# Editing a minibinder against a RelE/ParE family toxin

The target is a bacterial type II toxin-antitoxin system RelE/ParE family toxin.

Target sequence: MVRISYHARTDIVDILRYTEVKFGAAARGRYQDLLQAAFRAIACEPGRVGSAARDELSPGLRSLHLFFCRLEVTSQRVVRPRHIVFYRAAAGEVIEIVRILHDVMEVSSHLEHLHQ

Starting binder: QEYTTEELLNSSAARKAVMRESASFDDALLAIERQMLRAMEKRVAGASPEKKRRALQELEAQLFEIWKKMEEEAAQ

Backbone model:
């Protein structure tokens, strides 16, 4: 079970809007399918191949680059996804999706809200 | 022209040759993916579904490493 945080919801909206504006509705649909596949993969196996512990950023945080989920989408693939999903365990065996950030972003500045 | 997974991981010349043979960066990456999938499928022929799934996850990690190397080489 995954829960999408407020900040991650905003990230998803921004990513999909940008993708649709720049590359069209079909590209947005492919990216949406990839994100959904990633959330299912994280829920099923939070420590899967390609994930990394990111305790240096926040205790219990993990990351997974969307590239590791490309082959789990069977119809139309995103060839070079550019985003990393950040997530952590929450109460009740729920996985919280914390942020979804572009792979060139300075990550620590975008996770400062976790230190409150 | 096919390269082994080890060549694609460890040889800039092999990756650059695939780039030269391809119409675009994306086509080069897809060509590498196809070669690696074929090699993996031969290696795990007859294996359990679990072993095949793990092999695919490992292939995704190797392909990610190759992609990052290709990006670095293209930026030069």
């Amino acid at each position: 079970m995954v829960r999408i945080s407020y900040h991650a919801r905003t990230d998803i909206v921004d990513i999909l809007r940008y993708t649709e504006v720049k590359f069209g509705a079909a590209a947005r649909g492919r990216y949406q399918d990839l994100l959904q596949a990633a959330f299912r993969a994280i829920a099923c196996e939070p420590g899967r191949v390609g994930s990394a512990a990111r305790d240096e950023l926040s205790p219990g945080l993990r990351s997974l680059h969307l590239f590791f989920c490309r082959l789990e989408v069977t119809s139309q693939r995103v060839v070079r996804p550019r985003h990393i999903v950040f997530y952590r365990a929450a109460a009740g065996e729920v996985i919280e999706i914390v942020r979804i950030l572009h792979d060139v972003m300075e990550v620590s500045s975008h996770l400062e809200h976790l230190h409150q | 022209q096919e390269y082994t997974t080890e060549e694609l991981l460890n040889s800039s010349a092999a990756r650059k040759a695939v780039m030269r043979e391809s119409a675009s960066f994306d086509d080069a990456l897809l060509a590498i993916e196809r070669q690696m999938l074929r090699a993996m499928e031969k290696r795990v022929a007859g294996a359990s579904p679990e072993k095949k799934r793990r092999a695919l996850q490992e292939l995704e990690a190797q392909l990610f490493e190759i992609w990052k190397k290709m990006e670095e080489e293209a930026a030069q």

All structures and binding effects here are computed predictions that would take experiments to confirm.

## Isoleucine for Glu33, lysine for Arg54

The first candidate puts isoleucine in place of the binder's Glu33 and lysine in place of Arg54, and comes out far behind the start in the prediction. Glu33, on helix 3, forms salt bridges with target Arg70 and Arg77, while Arg54, on helix 4, pairs with target Glu45. The candidate has no reliable bound structure to inspect. Lysine keeps its position's charge, so losing the acid is the likelier cause, though neither edit is isolated.

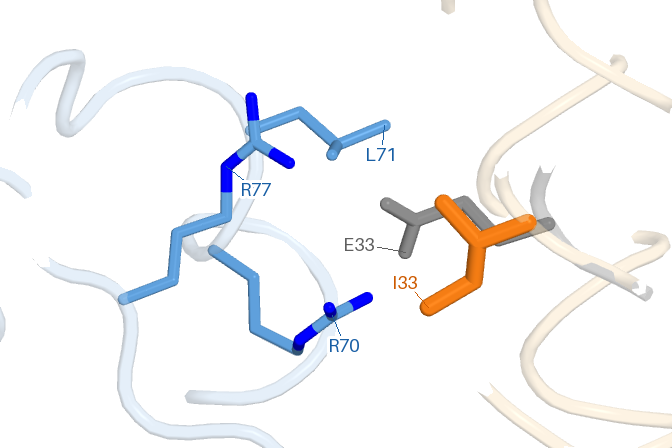
Isoleucine (orange) in place of Glu33 (gray), overlaid on the starting pose, with target Arg70, Leu71 and Arg77 in blue. Each close-up shows one of several predicted models, with close polar atoms joined by dashes; the discussion ignores those that don't recur across predictions.

## Glutamine for Asp26, methionine for Trp67

With glutamine in place of Asp26 and methionine in place of Trp67, the binder comes out behind in the prediction. On helix 3, glutamine still touches target Val79 but loses aspartate's salt bridge to Arg80. On helix 4, tryptophan reaches target His65, Phe67, Arg80 and Arg82, whereas methionine meets only Phe67. Either loss could matter.

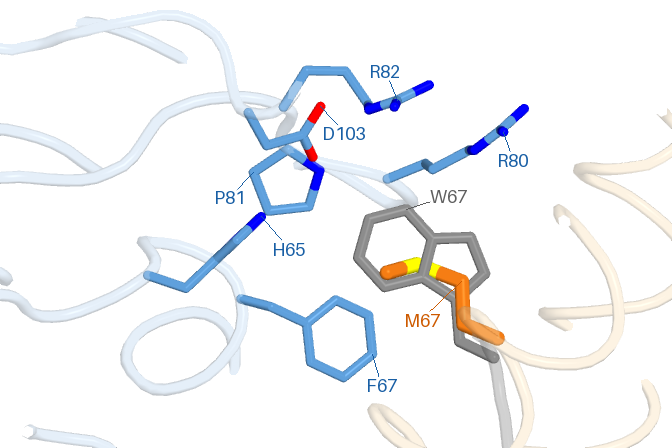
Methionine in place of binder Trp67, beside target His65, Phe67, Arg80 and Arg82.

## Serine for Leu63, phenylalanine for Glu71

Serine in place of Leu63 and phenylalanine in place of Glu71 leave this candidate far behind in the prediction, so the start remains the incumbent. On helix 4, Leu63 rests against target Phe67 and Glu71 pairs with target Arg82. The edited binder cannot be placed with confidence, plausibly because it gives up both a hydrophobic contact and a complementary charge.

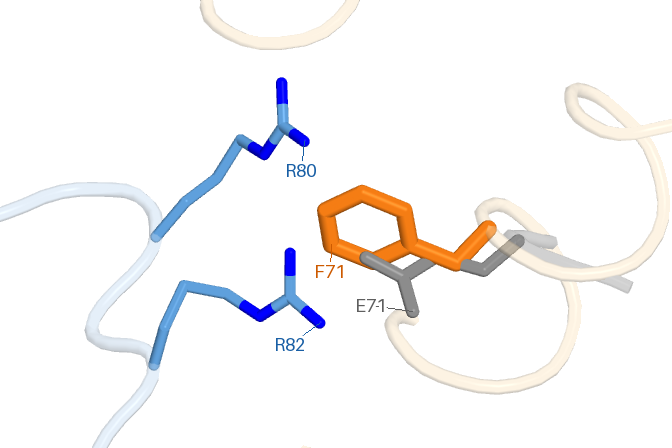
Phenylalanine in place of binder Glu71, with target Arg80 and Arg82.

## Isoleucine for Leu59, methionine for Trp67

A candidate carrying isoleucine in place of Leu59 and methionine in place of Trp67 comes out ahead in the prediction and becomes the incumbent. Leu59, on helix 4, only grazes target Leu71, while isoleucine settles against it. Met67 now reaches target Arg80 as well as Phe67, and binder Leu29 also gains contact with that ring. The added packing may explain the gain, but neither edit can take the credit alone.

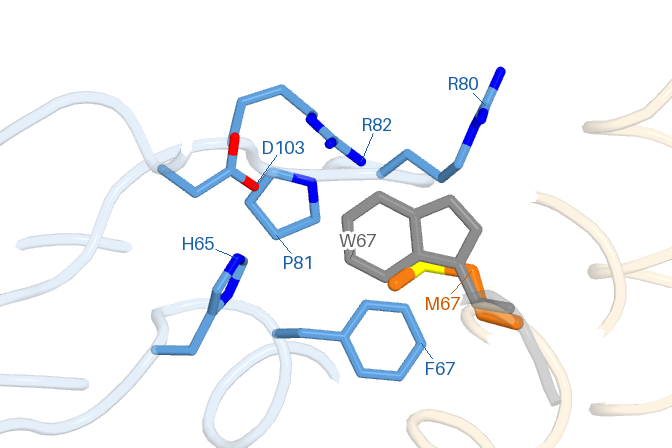
Target His65, Phe67, Arg80 and Arg82 around methionine in place of binder Trp67.

## Methionine for Leu29, leucine for Arg53

Putting methionine in place of Leu29 and leucine in place of Arg53 drops the binder behind the new incumbent in the prediction. Leu29, on helix 3, lies against target Phe67 and Arg80, but methionine merely brushes Phe67 and Val79. On helix 4, leucine gives up Arg53's salt bridge to target Glu45 and finds no lasting partner. A new hydrogen bond from binder Glu60 to the backbone of target Leu71 apparently fails to compensate.

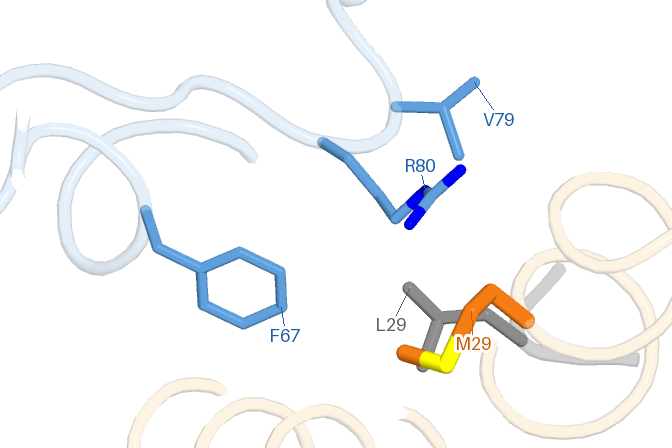
Methionine in place of binder Leu29, near target Phe67, Val79 and Arg80.

## Phenylalanine for Leu29

On its own, phenylalanine in place of Leu29 comes out behind in the prediction. The ring keeps contact with target Phe67 but not Arg80. Binder Met67 picks up target Val79, while binder Glu60 loses a salt bridge to target Arg48. Leucine's shape seems to matter here beyond simple hydrophobicity.

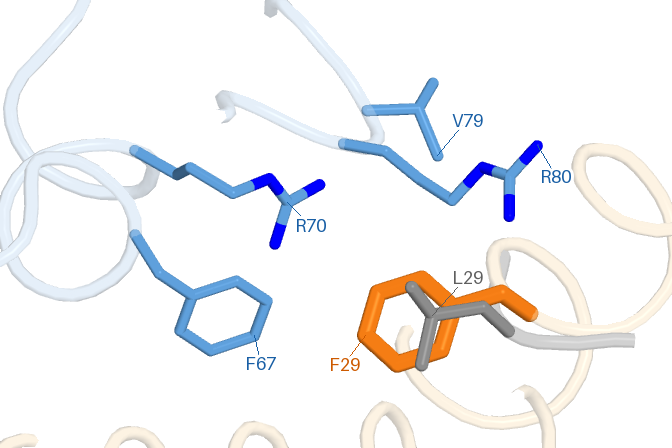
Phenylalanine in place of binder Leu29, with target Phe67, Arg70, Val79 and Arg80.

## Leucine for Ile59, valine for Glu60

Leucine in place of Ile59, together with valine in place of Glu60, moves the binder ahead in the prediction, and both edits carry forward alongside Met67. Glu60, on helix 4, pairs with target Arg48, but it also sits against hydrophobic Phe68 and Leu71 and near the like charge of Glu72. Valine fits against target Phe67, Phe68 and Leu71 without that charge.

This relief probably outweighs the losses, which include contact between binder position 59 and target Leu71, and the salt bridge from binder Glu33 to target Arg77. The paired edits leave that attribution uncertain.

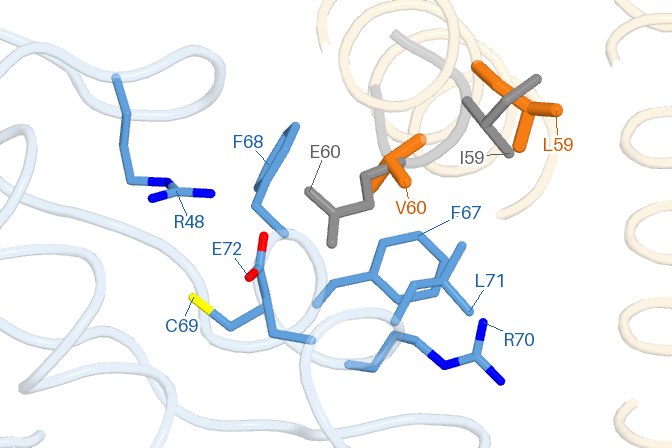
Valine in place of binder Glu60 and leucine in place of Ile59, with target Arg48, Phe67, Phe68, Leu71 and Glu72.

## Phenylalanine for Val60

The prediction puts phenylalanine in place of Val60 far behind the incumbent. Both side chains touch target Phe67, Phe68 and Leu71, so the contacts alone do not explain the drop. A reasonable guess is that the ring is too bulky for helix 4 to seat comfortably.

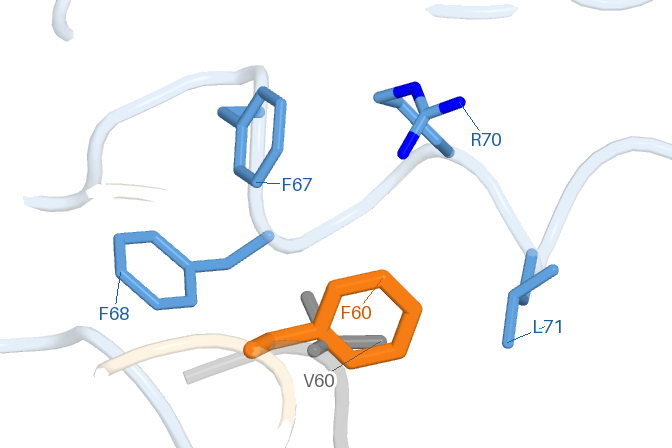
Phenylalanine in place of binder Val60, facing target Phe67, Phe68 and Leu71.

## Tyrosine for Phe25

Tyrosine in place of Phe25 comes out far behind in the prediction. Either ring, projecting from helix 3, lies against target Arg80. The added hydroxyl may be costly to accommodate, but the unchanged contacts offer no explanation.

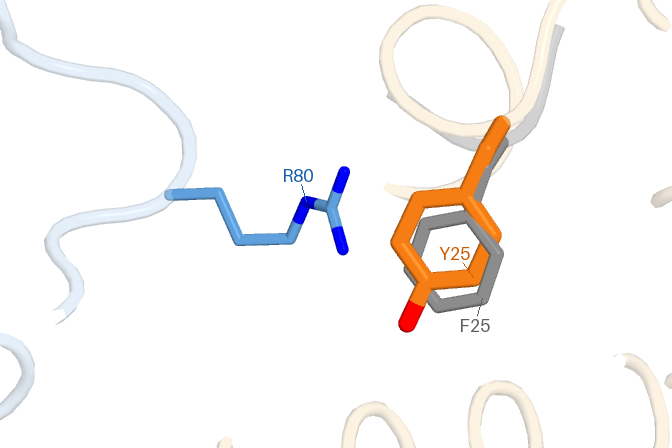
Tyrosine in place of binder Phe25, next to target Arg80.

## Isoleucine for Gln57, tyrosine for Phe64

This candidate has isoleucine in place of Gln57 and tyrosine in place of Phe64, and lands far behind in the prediction. Both helix 4 positions keep their target partners: Val49 for position 57, and His65, Phe67 and Phe68 for position 64. The contacts leave the result unexplained, though burying a hydroxyl among aromatic rings or losing glutamine's polar amide could be responsible.

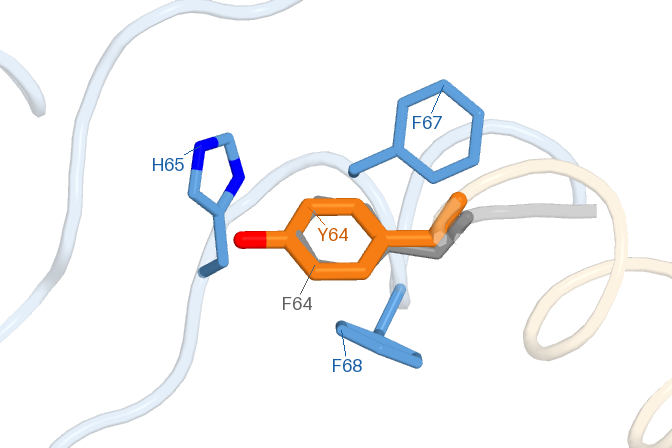
Tyrosine in place of binder Phe64, among target His65, Phe67 and Phe68.

## Tyrosine for Leu30, aspartate for Glu33

With tyrosine in place of Leu30 and aspartate in place of Glu33, the candidate falls far behind in the prediction. Leu30, on helix 3, sits against target Val79, which tyrosine hardly reaches. Aspartate keeps the salt bridge to target Arg70 and regains Arg77. That points toward poorer packing at position 30, although the shorter acid may also contribute.

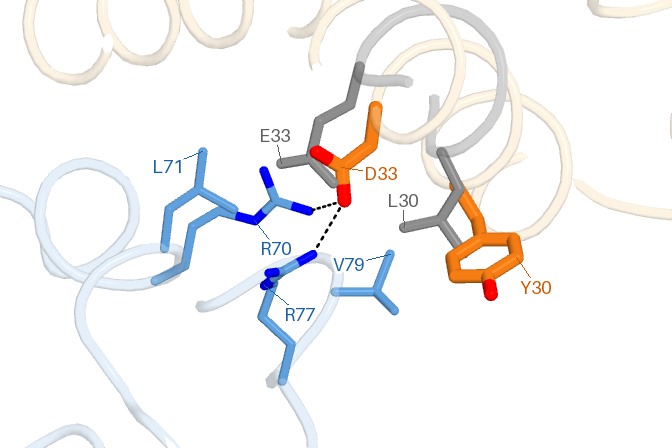
Aspartate in place of binder Glu33 and tyrosine in place of Leu30, with target Arg70, Leu71, Arg77 and Val79.

## Methionine for Asp26

Methionine in place of Asp26 sends the binder far behind in the prediction. Aspartate touches target Val79 and pairs with Arg80, and the candidate has no dependable pose without it. Since neutral glutamine also appears in a trailing candidate, the negative charge is probably what this target loop favors.

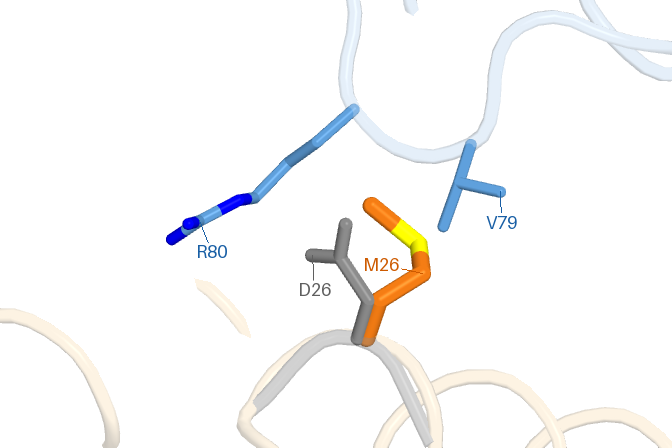
Methionine in place of binder Asp26, overlaid on the incumbent's pose beside target Val79 and Arg80.

## Tryptophan for Val60 and Glu71

A binder with tryptophan in place of both Val60 and Glu71 comes out far behind in the prediction. In the incumbent, Val60 meets target Phe67, Phe68 and Leu71, and Glu71 bridges to target Arg80 and Arg82. No trustworthy complex emerges for the candidate, so crowding and lost charge pairing are only plausible causes.

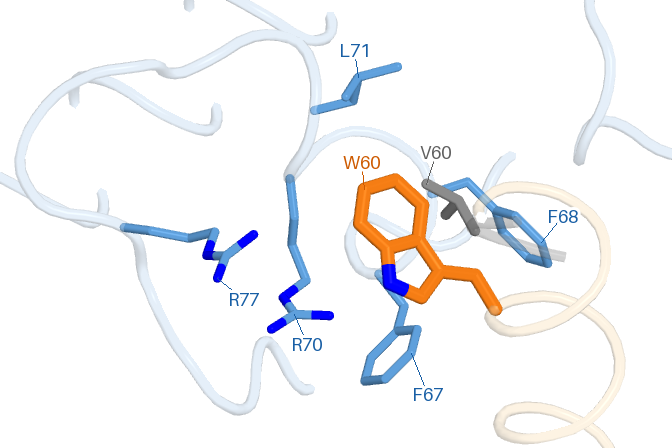
Tryptophan in place of binder Val60, with target Phe67, Phe68, Arg70 and Leu71.

## Tryptophan for Leu63, aspartate for Glu71

Combining tryptophan in place of Leu63 with aspartate in place of Glu71 puts the candidate far behind in the prediction. Its placement on the target is too uncertain to read contacts from. Tryptophan may be too large for leucine's spot against target Phe67, or aspartate too short to reach target Arg80 and Arg82.

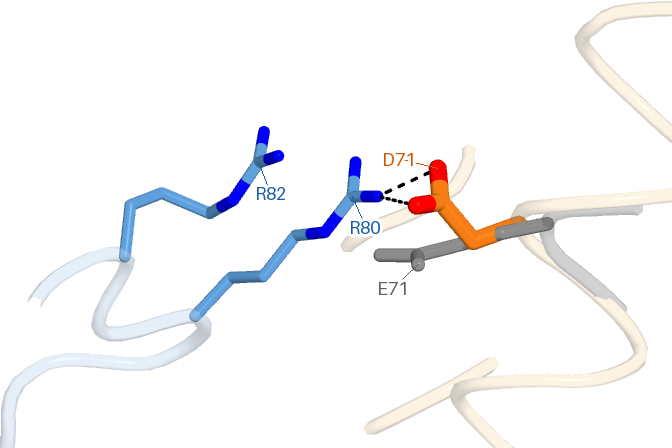
Aspartate in place of binder Glu71, near target Arg80 and Arg82.

## Alanine for Val60

Alanine in place of Val60 comes out ahead in the prediction, making this candidate the incumbent. Alanine keeps only target Phe68 among valine's partners. However, binder Glu33 regains target Arg77 and Leu71, and binder Leu37 also meets that leucine. A smaller side chain may let the surrounding helices fit better, which agrees with the poor showing of large rings here.

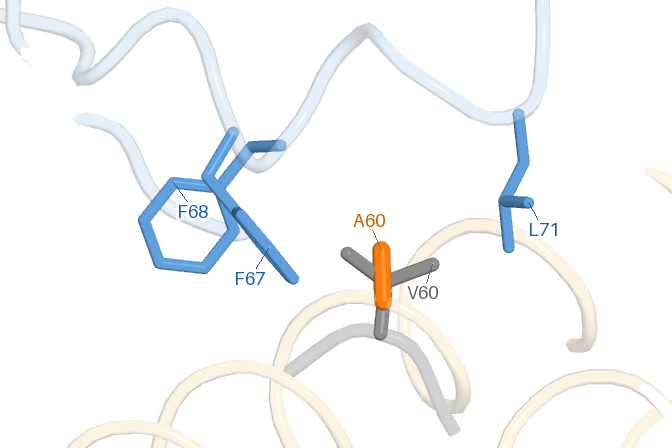
Alanine in place of binder Val60, beside target Phe67, Phe68 and Leu71.

## Serine for Glu33

With serine in place of Glu33, the binder ends up behind the incumbent in the prediction. Serine hydrogen bonds to target Arg70, but lacks glutamate's salt bridges to Arg70 and Arg77 and its contact with Leu71. Nearby packing shifts too, as binder Leu37 leaves target Leu71 and binder Leu59 and Leu63 meet it. A short, neutral side chain seems a poor substitute for the acid.

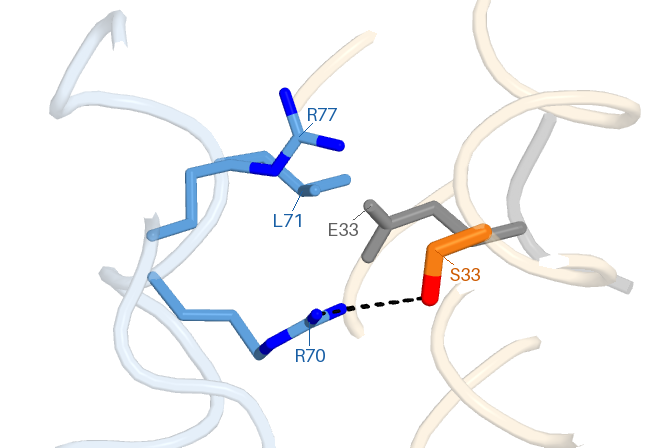
Serine in place of binder Glu33, with target Arg70, Leu71 and Arg77.

## The resulting design and what the target favors

The best design overall has alanine in place of the original Glu60 and methionine in place of Trp67, with position 59 back at leucine. It comes out far ahead of the start in the prediction, and its interface is modelled with confidence.

Final binder: QEYTTEELLNSSAARKAVMRESASFDDALLAIERQMLRAMEKRVAGASPEKKRRALQELAAQLFEIMKKMEEEAAQ

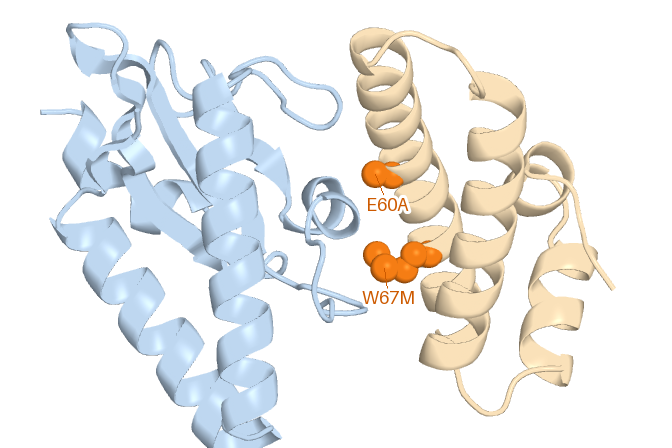
The whole final complex, with the target pale blue, the binder pale orange and side chains that differ from the start as orange spheres.

The predictions favor a closely fitted hydrophobic center against target Phe67, Phe68 and Leu71. Helix 4 supplies Ala60, Leu63, Phe64 and Met67, and position 60 does best small and nonpolar. On helix 3, binder Phe25, Leu29 and Leu30 cover the target loop at Val79 and Arg80.

Around that center, the predictions favor complementary charges. Binder Asp26 faces target Arg80, Glu33 faces target Arg70 and Arg77, and Glu71 faces target Arg80 and Arg82, while binder Arg53 and Arg54 meet target Glu45. Single edits support the acids at 26 and 33, whereas the evidence for the other charges, and for Leu30, Leu63, Phe64 and Met67, comes from paired edits.

For predicted binding, avoid neutralizing those acids, adding a hydroxyl to binder Phe25, or putting an aromatic ring at binder position 29 or 60.